The binder covers a patch of β-strands on its target, along with the flanking loops and the edge of a helix. That target is a putative rSAM target protein of the CGCGG family from Halorubrum, possibly just one domain of it. The binder is a 94-residue minibinder that meets it with strands and loops of its own.

Target sequence: MSEIDTVVDSDATADHDATADHDDLPAFLTEEHAGSWSANLELDRYADDRESLVEHALLAVERTDPAHHVNLVTHPEHGNPEPYLGERLRERFPEATAEVVDQCGCGGYVYRVEP

Starting binder sequence: GKTYYENKGPSLYRAYLKIGGIEYDISIFMRKNYALVEIYISDGKEYKFKIESKDKKIIAEEVKEILRKIFKEEGVEEIDAEEFIEKVKELIEN

Computed backbone of the complex, before any changes:
Amino acid sequence: MSEIDTVVDSDATADHDATADHDDLPAFLTEEHAGSWSANLELDRYADDRESLVEHALLAVERTDPAHHVNLVTHPEHGNPEPYLGERLRERFPEATAEVVDQCGCGGYVYRVEP
Amino acid sequence: GKTYYENKGPSLYRAYLKIGGIEYDISIFMRKNYALVEIYISDGKEYKFKIESKDKKIIAEEVKEILRKIFKEEGVEEIDAEEFIEKVKELIEN
Repeated sequence: MSEIDTVVDSDATADHDATADHDDLPAFLTEEHAGSWSANLELDRYADDRESLVEHALLAVERTDPAHHVNLVTHPEHGNPEPYLGERLRERFPEATAEVVDQCGCGGYVYRVEP
Repeated sequence: GKTYYENKGPSLYRAYLKIGGIEYDISIFMRKNYALVEIYISDGKEYKFKIESKDKKIIAEEVKEILRKIFKEEGVEEIDAEEFIEKVKELIEN
């Protein structure tokens, strides 16, 4: 049996308001990250909700120490993240760099951001 | 205090532990015939491995042994380390 996200699954089953980005956060966005990490944006909740994916991607970068990076692992349904995330990232984090560094056909793109 | 969470998508199996003010981030990128493992510690240390297997039990055992070594060197209490390692093993296998 595969648990998609044991902690996030609990939040998802609690029927959090999808339109309130801060009140409907998966567990991985409730902590500041002082080191490098990967934000799992390929979870099922993002498959038909690109707006939420973008908002959570921006939060993930915001919660990442500038000396480190975050891999935004984006849902494959939305294709390459550069066209829909790149401008938003540069607007919000003008010193950050972002690059697609990998892709898995069964999963998302790995969009590595250095804030 | 101690913070733990995990999340698992089609390609990324991920676990996080914060204990004693130190963060441990384990990202396992599942590929067709291998796994890429990235372990980041908030003090700046990073470990990257390629496990040439698609067998989840083999991947889980190799990750488990890697984590045991890291937690021992970092001074994480054995009971806390083993608890987290078992969660990671189950995350990979199930």

Every structure and ranking here comes from prediction, not from measurement. Each mutant is built on the running best and compared with it, and mutations always refer to the binder.

## Mutant 1

The mutations are p.Asn7His, p.Leu12Arg and p.Glu38Arg. Binder strand residues Asn7 and Glu38 hydrogen-bond to target Asn40 and Asn71, respectively. Binder Leu12 rests against target Ser38, Asn40 and Val73, with backbone hydrogen bonds to Asn40 and Glu42.

Predicted affinity falls sharply, and no reliable pose emerges. Burying a charge in leucine's place may be costly, though any of the three could be responsible.

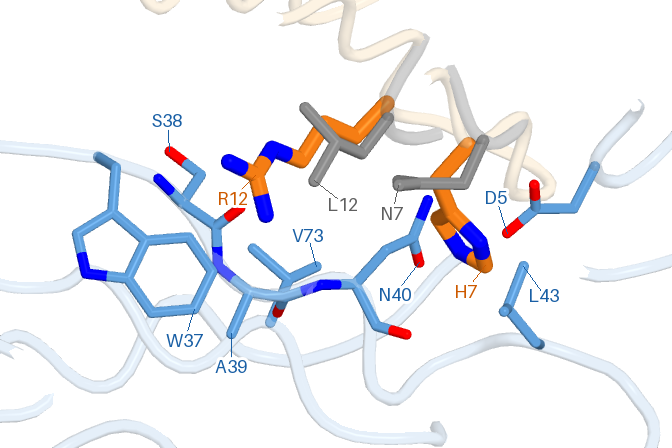
Mutations p.Leu12Arg and p.Asn7His are overlaid on the earlier pose near target Ser38, Asn40 and Val73, with old side chains gray, new ones orange and target residues blue. These views use one predicted model apiece and draw its polar contacts as dashes; a bond that most other predictions lack is treated as absent in the text.

## Mutant 2

This mutant combines p.Lys8Glu, p.Glu23Tyr and p.Arg31Lys. Binder Lys8 grazes the target, Glu23 hydrogen-bonds to the backbone of target Ala34, and loop residue Arg31 forms a salt bridge with target Asp102.

It ranks far lower. The model cannot place it confidently, so disruption of those polar contacts is only a possible explanation.

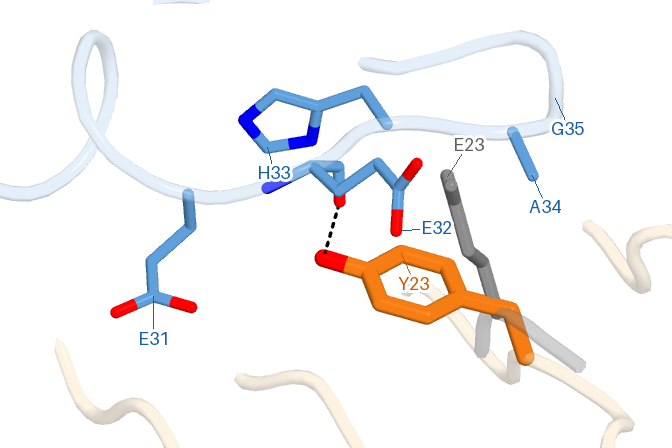
The site of p.Glu23Tyr lies beside target His33 and Ala34.

## Mutant 3

Next come p.Pro10His and p.Tyr40Lys. Binder Pro10, in a loop, touches target Glu42, while Tyr40, on strand 4, lies against target Ser36 and hydrogen-bonds to target His69.

The mutant is a much poorer predicted binder, with no dependable pose. Lysine probably cannot replace a broad ring, and losing proline may also loosen the loop.

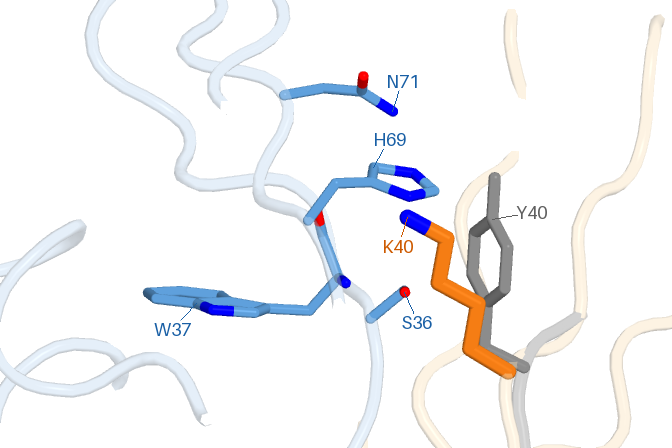
Here p.Tyr40Lys is overlaid on the earlier pose beside target Ser36 and His69.

## Mutant 4

Here p.Lys8Ala trims a peripheral side chain, and p.Leu12Phe enlarges the strand 2 leucine facing target Val73.

The mutant is inferior by the score. Phenylalanine keeps leucine's packing partners but loses the backbone hydrogen bond to target Asn40, and binder Arg14 stops packing against target Trp37 and Ser38. The ring may wedge the strands apart.

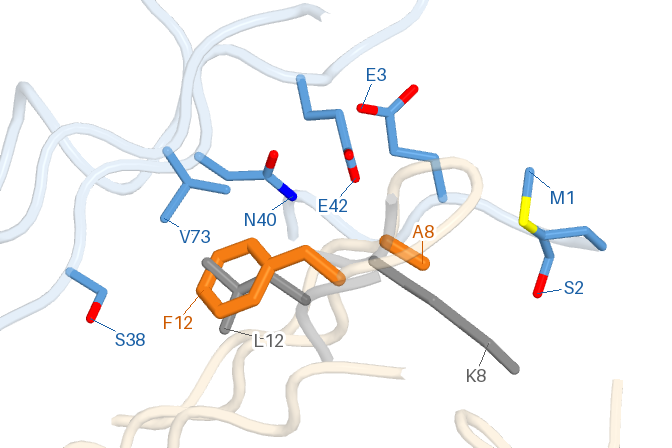
Mutations p.Leu12Phe and p.Lys8Ala appear with target Ser38, Asn40 and Val73.

## Mutant 5

The pair is p.Asn7Asp and p.Glu65Asn. Binder Asn7, on strand 1, hydrogen-bonds to target Asn40, whereas Glu65, in helix 1, has no lasting target contact.

Predicted affinity rises greatly, and this becomes the running best. Binder Asp7 keeps the same contacts and Asn65 makes none, so these contacts do not explain the gain. Charge has moved toward the interface, but neither mutation can be credited alone.

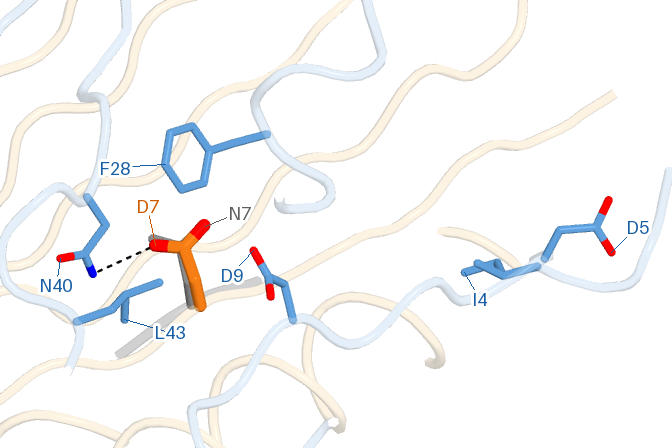
The site of p.Asn7Asp appears with target Asn40 and Leu43.

## Mutant 6

This mutant carries p.Tyr4Ile, p.Glu6Ile and p.Pro10Glu. In the running best, binder Tyr4 and Glu6 pair backbone to backbone with the target's N-terminal segment, and Pro10 touches target Glu42.

It ranks about level and is not kept. The pairing disappears, but binder Ile6 touches target Ile4, and binder Glu10 gains a backbone hydrogen bond to target Glu42. Gains and losses may cancel.

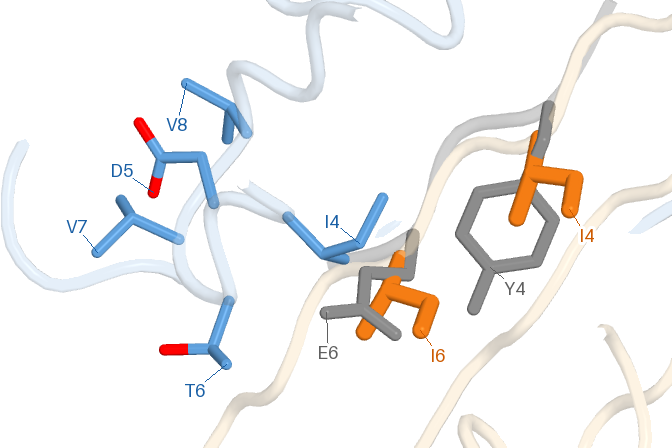
Mutations p.Glu6Ile and p.Tyr4Ile appear alongside target Ile4 through Val8.

## Mutant 7

The mutations are p.Ser11Arg, p.Glu46Ser and p.Lys87Leu. Binder loop residue Ser11 hydrogen-bonds to target Glu42 and touches target Cys104. Binder Glu46 brushes target His69, and binder Lys87 hydrogen-bonds to target Thr6.

By the model, this mutant is less likely to bind. Binder Arg11 forms a salt bridge with target Glu42 but leaves Cys104, and the other two positions lose contact. The bridge from binder Glu38 to target Arg112 also goes, so the new charge pair apparently fails to cover the losses.

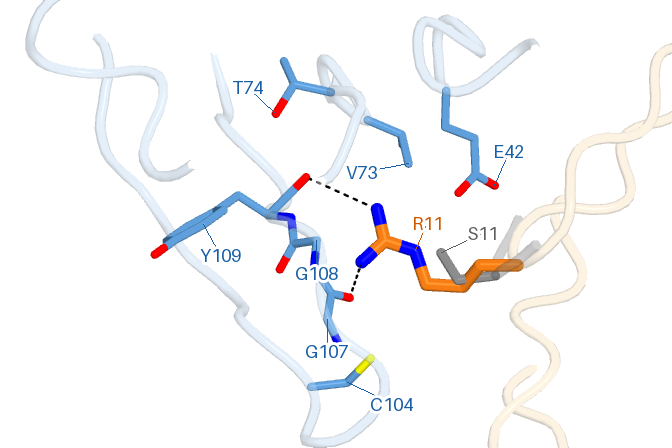
The site of p.Ser11Arg appears with target Glu42 and Cys104.

## Mutant 8

Here p.Arg31Asn and p.Glu38Asp shorten the salt-bridge partners of target Asp102 and Arg112, respectively, while p.Asp80Trp replaces a helix residue that skims target Ser2.

Predicted affinity falls steeply, leaving no trustworthy pose. Salt bridges need reach as well as charge, and both may have been broken.

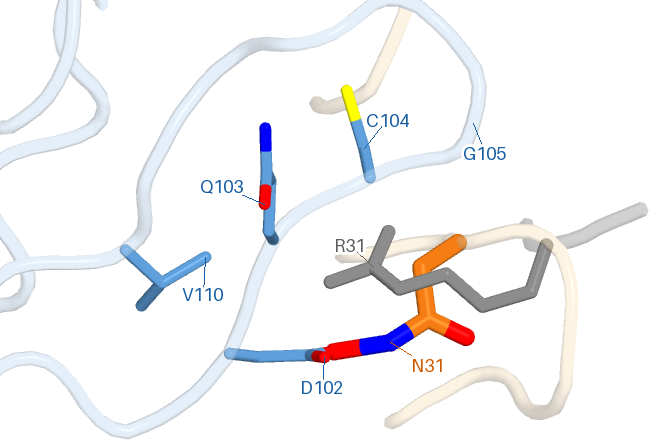
The site of p.Arg31Asn appears with target Asp102 and Cys104.

## Mutant 9

This mutant combines p.Tyr4Lys, p.Asp7Tyr and p.Arg14Trp. Binder Tyr4 pairs with the target's N-terminal backbone, Asp7 hydrogen-bonds to target Asn40, and Arg14 lies across target Trp37 and Ser38.

It is far inferior by the score. Binder Lys4 and Trp14 make only glancing contact, and neither Tyr7 nor Leu12 hydrogen-bonds to target Asn40. Added bulk may disturb the fit around that asparagine.

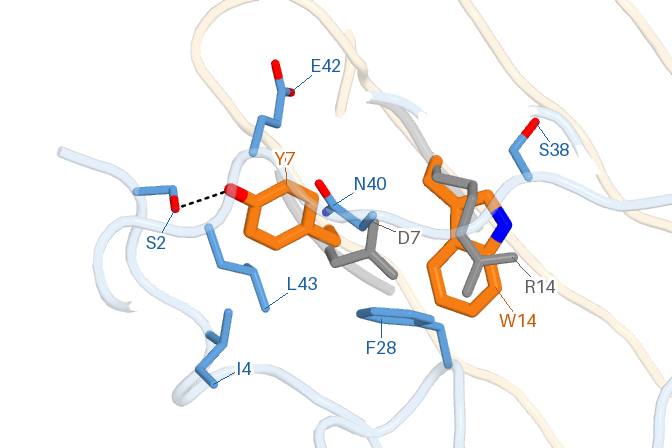
Mutations p.Asp7Tyr and p.Arg14Trp appear with target Phe28, Ser38 and Asn40.

## Mutant 10

Next are p.Gly9Phe, p.Tyr40Thr and p.Ser42Tyr. Binder Gly9 sits loosely near target Leu43, Tyr40 engages target Ser36 and His69, and Ser42 touches target Ala34.

The mutant ranks much lower and cannot be placed with confidence. Two small loop residues become bulky while an interface ring is removed, so crowding and lost packing are both plausible.

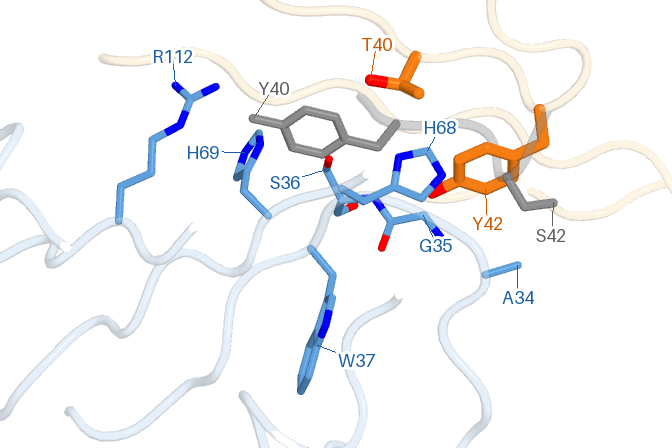
Mutations p.Tyr40Thr and p.Ser42Tyr appear with target Ala34, Ser36 and His69.

## Mutant 11

The mutations are p.Arg14Val, p.Glu23Leu and p.Asp80Glu. Binder Arg14 and Glu23 hydrogen-bond to the backbones of target Ser38 and Ala34, respectively, while binder Asp80 scarcely reaches the target.

This is a better predicted binder and becomes the running best. Binder Val14 makes little contact, Glu80 makes none, and Leu23 lies along target Glu32, His33 and Ala34. Binder Tyr16 gains contacts with target Glu31 and Glu32. Removing the long arginine may let its neighbors settle closer, although it is not tested alone.

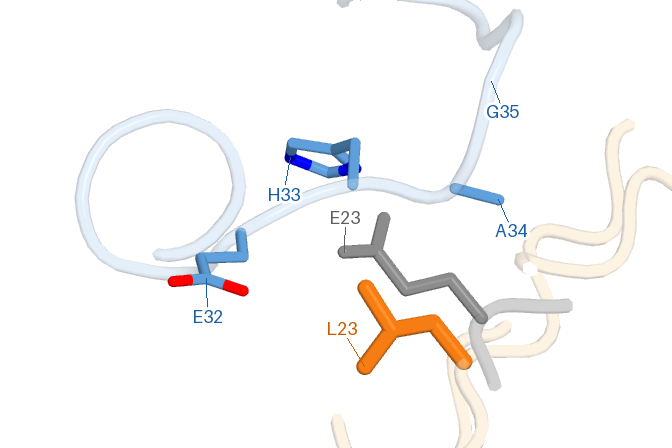
The site of p.Glu23Leu appears with target Glu32, His33 and Ala34.

## Mutant 12

Now p.Leu23Glu restores glutamate on strand 3, where leucine lines the target loop around His33. It comes with p.Glu62Arg and p.Glu77Ser, at positions without steady target contact.

Predicted affinity rises, and all three pass into the running best. Binder Glu23 regains its bond to the backbone of target Ala34, and binder Tyr40 replaces Glu38 as the hydrogen-bond partner of target Asn71. Leucine thus seems dispensable, but the other two mutations prevent a clean comparison.

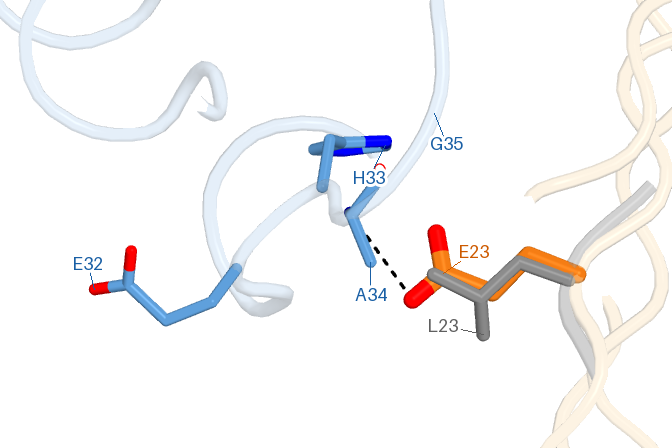
Here p.Leu23Glu appears beside target His33 and Ala34, with the old binder overlaid on the new pose.

## Mutant 13

This mutant carries p.Leu12Phe, p.Tyr16Ser and p.Tyr40Asp. Binder Leu12 faces target Val73, Tyr16 covers target Glu31 and His33, and Tyr40 spans target Ser36, Trp37, His69 and Asn71.

It ranks lower, and the pose shifts. Binder Phe12 lacks leucine's backbone hydrogen bonds, Ser16 loses contact, and Asp40 reaches only target Ser36. Losing both tyrosine rings probably compounds an awkward fit for phenylalanine.

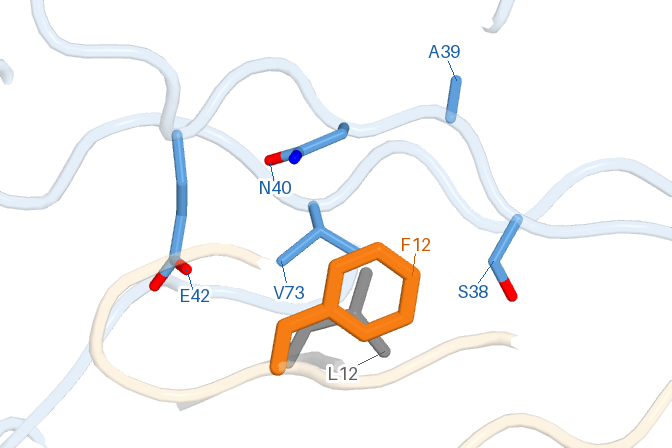
The site of p.Leu12Phe appears with target Ser38, Asn40 and Val73.

## Mutant 14

Here p.Ser11Ala removes a hydroxyl bonded to target Glu42, p.Glu23Asp shortens the partner of target Ala34, and p.Lys87Ile replaces a lysine that now only grazes target Val7.

By the model, binding is much less likely. Binder Ala11 keeps the backbone bond to target Glu42 but lacks the side-chain one, while binder Asp23 bonds to target Ala34 without packing there. Binder Tyr40 also loses target Trp37 and Asn71, suggesting that small losses add up across the interface.

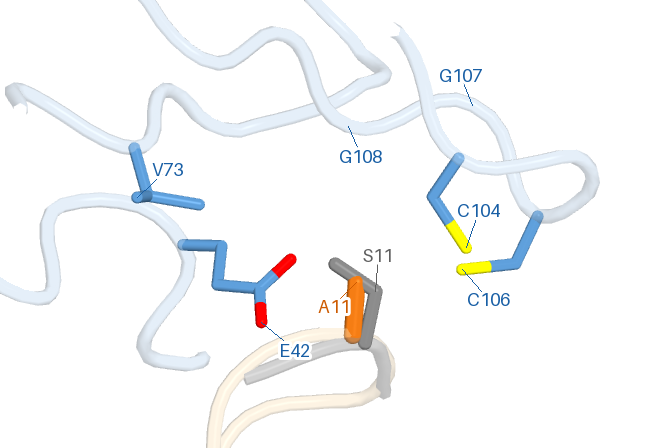
The site of p.Ser11Ala appears with target Glu42 and Cys104.

## Mutant 15

The mutations are p.Tyr4Leu, p.Ser11Tyr and p.Glu46Tyr. Binder Tyr4 touches target Val7, Ser11 sits against target Glu42 and Cys104, and Glu46 brushes target His69.

Predicted affinity falls markedly. Binder Leu4 and Tyr46 make no steady contact, and Tyr11 reaches target Pro76 and Cys106 but lacks serine's side-chain hydrogen bond. The pose shifts, perhaps to accommodate that ring, and binder Tyr40 again loses target Trp37 and Asn71.

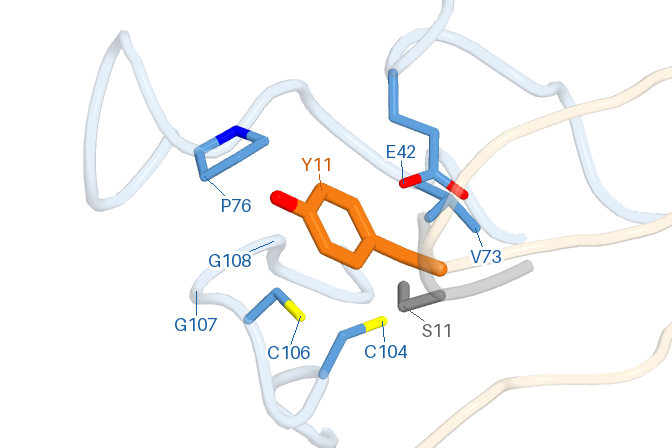
The site of p.Ser11Tyr appears with target Glu42, Pro76, Cys104 and Cys106.

## Mutant 16

This mutant combines p.Leu12Thr, p.Tyr16Leu and p.Tyr40Leu, replacing the side chains that cover target Val73, His33 and His69, respectively.

It is a poorer predicted binder. Binder Thr12 adds a hydrogen bond to target Glu42 but leaves Ser38. Binder Leu16 hardly reaches target His33, and binder Leu40 loses the bonds to target His69 and Asn71. Hydrophobicity alone seems a weak substitute for tyrosine's ring and hydroxyl.

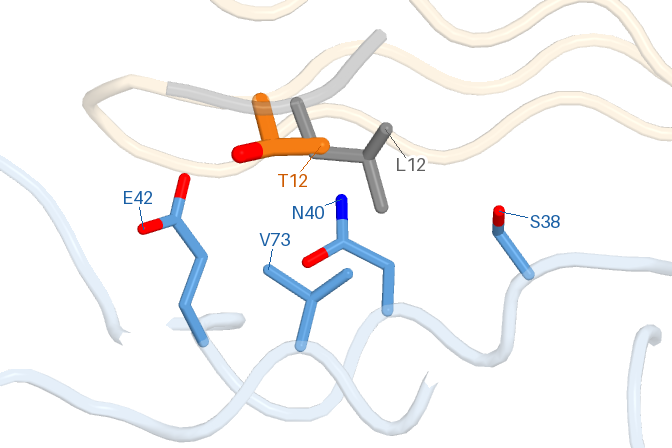
The site of p.Leu12Thr appears with target Ser38, Asn40, Glu42 and Val73.

## What the predictions favor

Mutant 12 is the overall best and ranks far higher than the start. It carries p.Asn7Asp, p.Arg14Val, p.Glu62Arg, p.Glu65Asn, p.Glu77Ser and p.Asp80Glu.

Final binder sequence: GKTYYEDKGPSLYVAYLKIGGIEYDISIFMRKNYALVEIYISDGKEYKFKIESKDKKIIAERVKNILRKIFKEEGVSEIEAEEFIEKVKELIEN

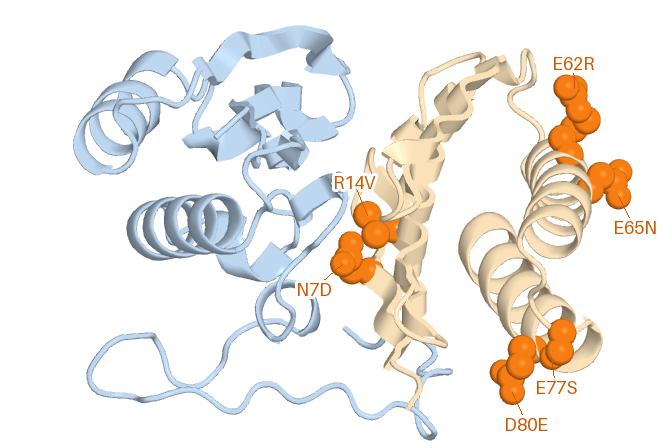
The final complex shows the target in pale blue and the binder in pale orange, with side chains that differ from the start as orange spheres.

Because mutations always come in groups, preferences at single positions remain inferences. Around target Asn40, Glu42 and Val73, the predictions favor a compact fit from the binder: aspartate at 7 to accept a hydrogen bond, a small hydroxyl at 11, and leucine at 12 to pack without disturbing the backbone bonds. A modest valine suffices at 14.

Elsewhere they favor binder tyrosines at 16 and 40, the first covering target His33 and the second hydrogen-bonding to target His69 and Asn71. Long polar side chains complete the interface, with binder Glu23 reaching the backbone of target Ala34, and binder Arg31 and Glu38 pairing with target Asp102 and Arg112.

The predictions disfavor bulky residues at binder positions 7, 11 and 12, removal of either tyrosine ring, and shortened salt-bridge partners. They also warn against adding a contact at the expense of the fit around it.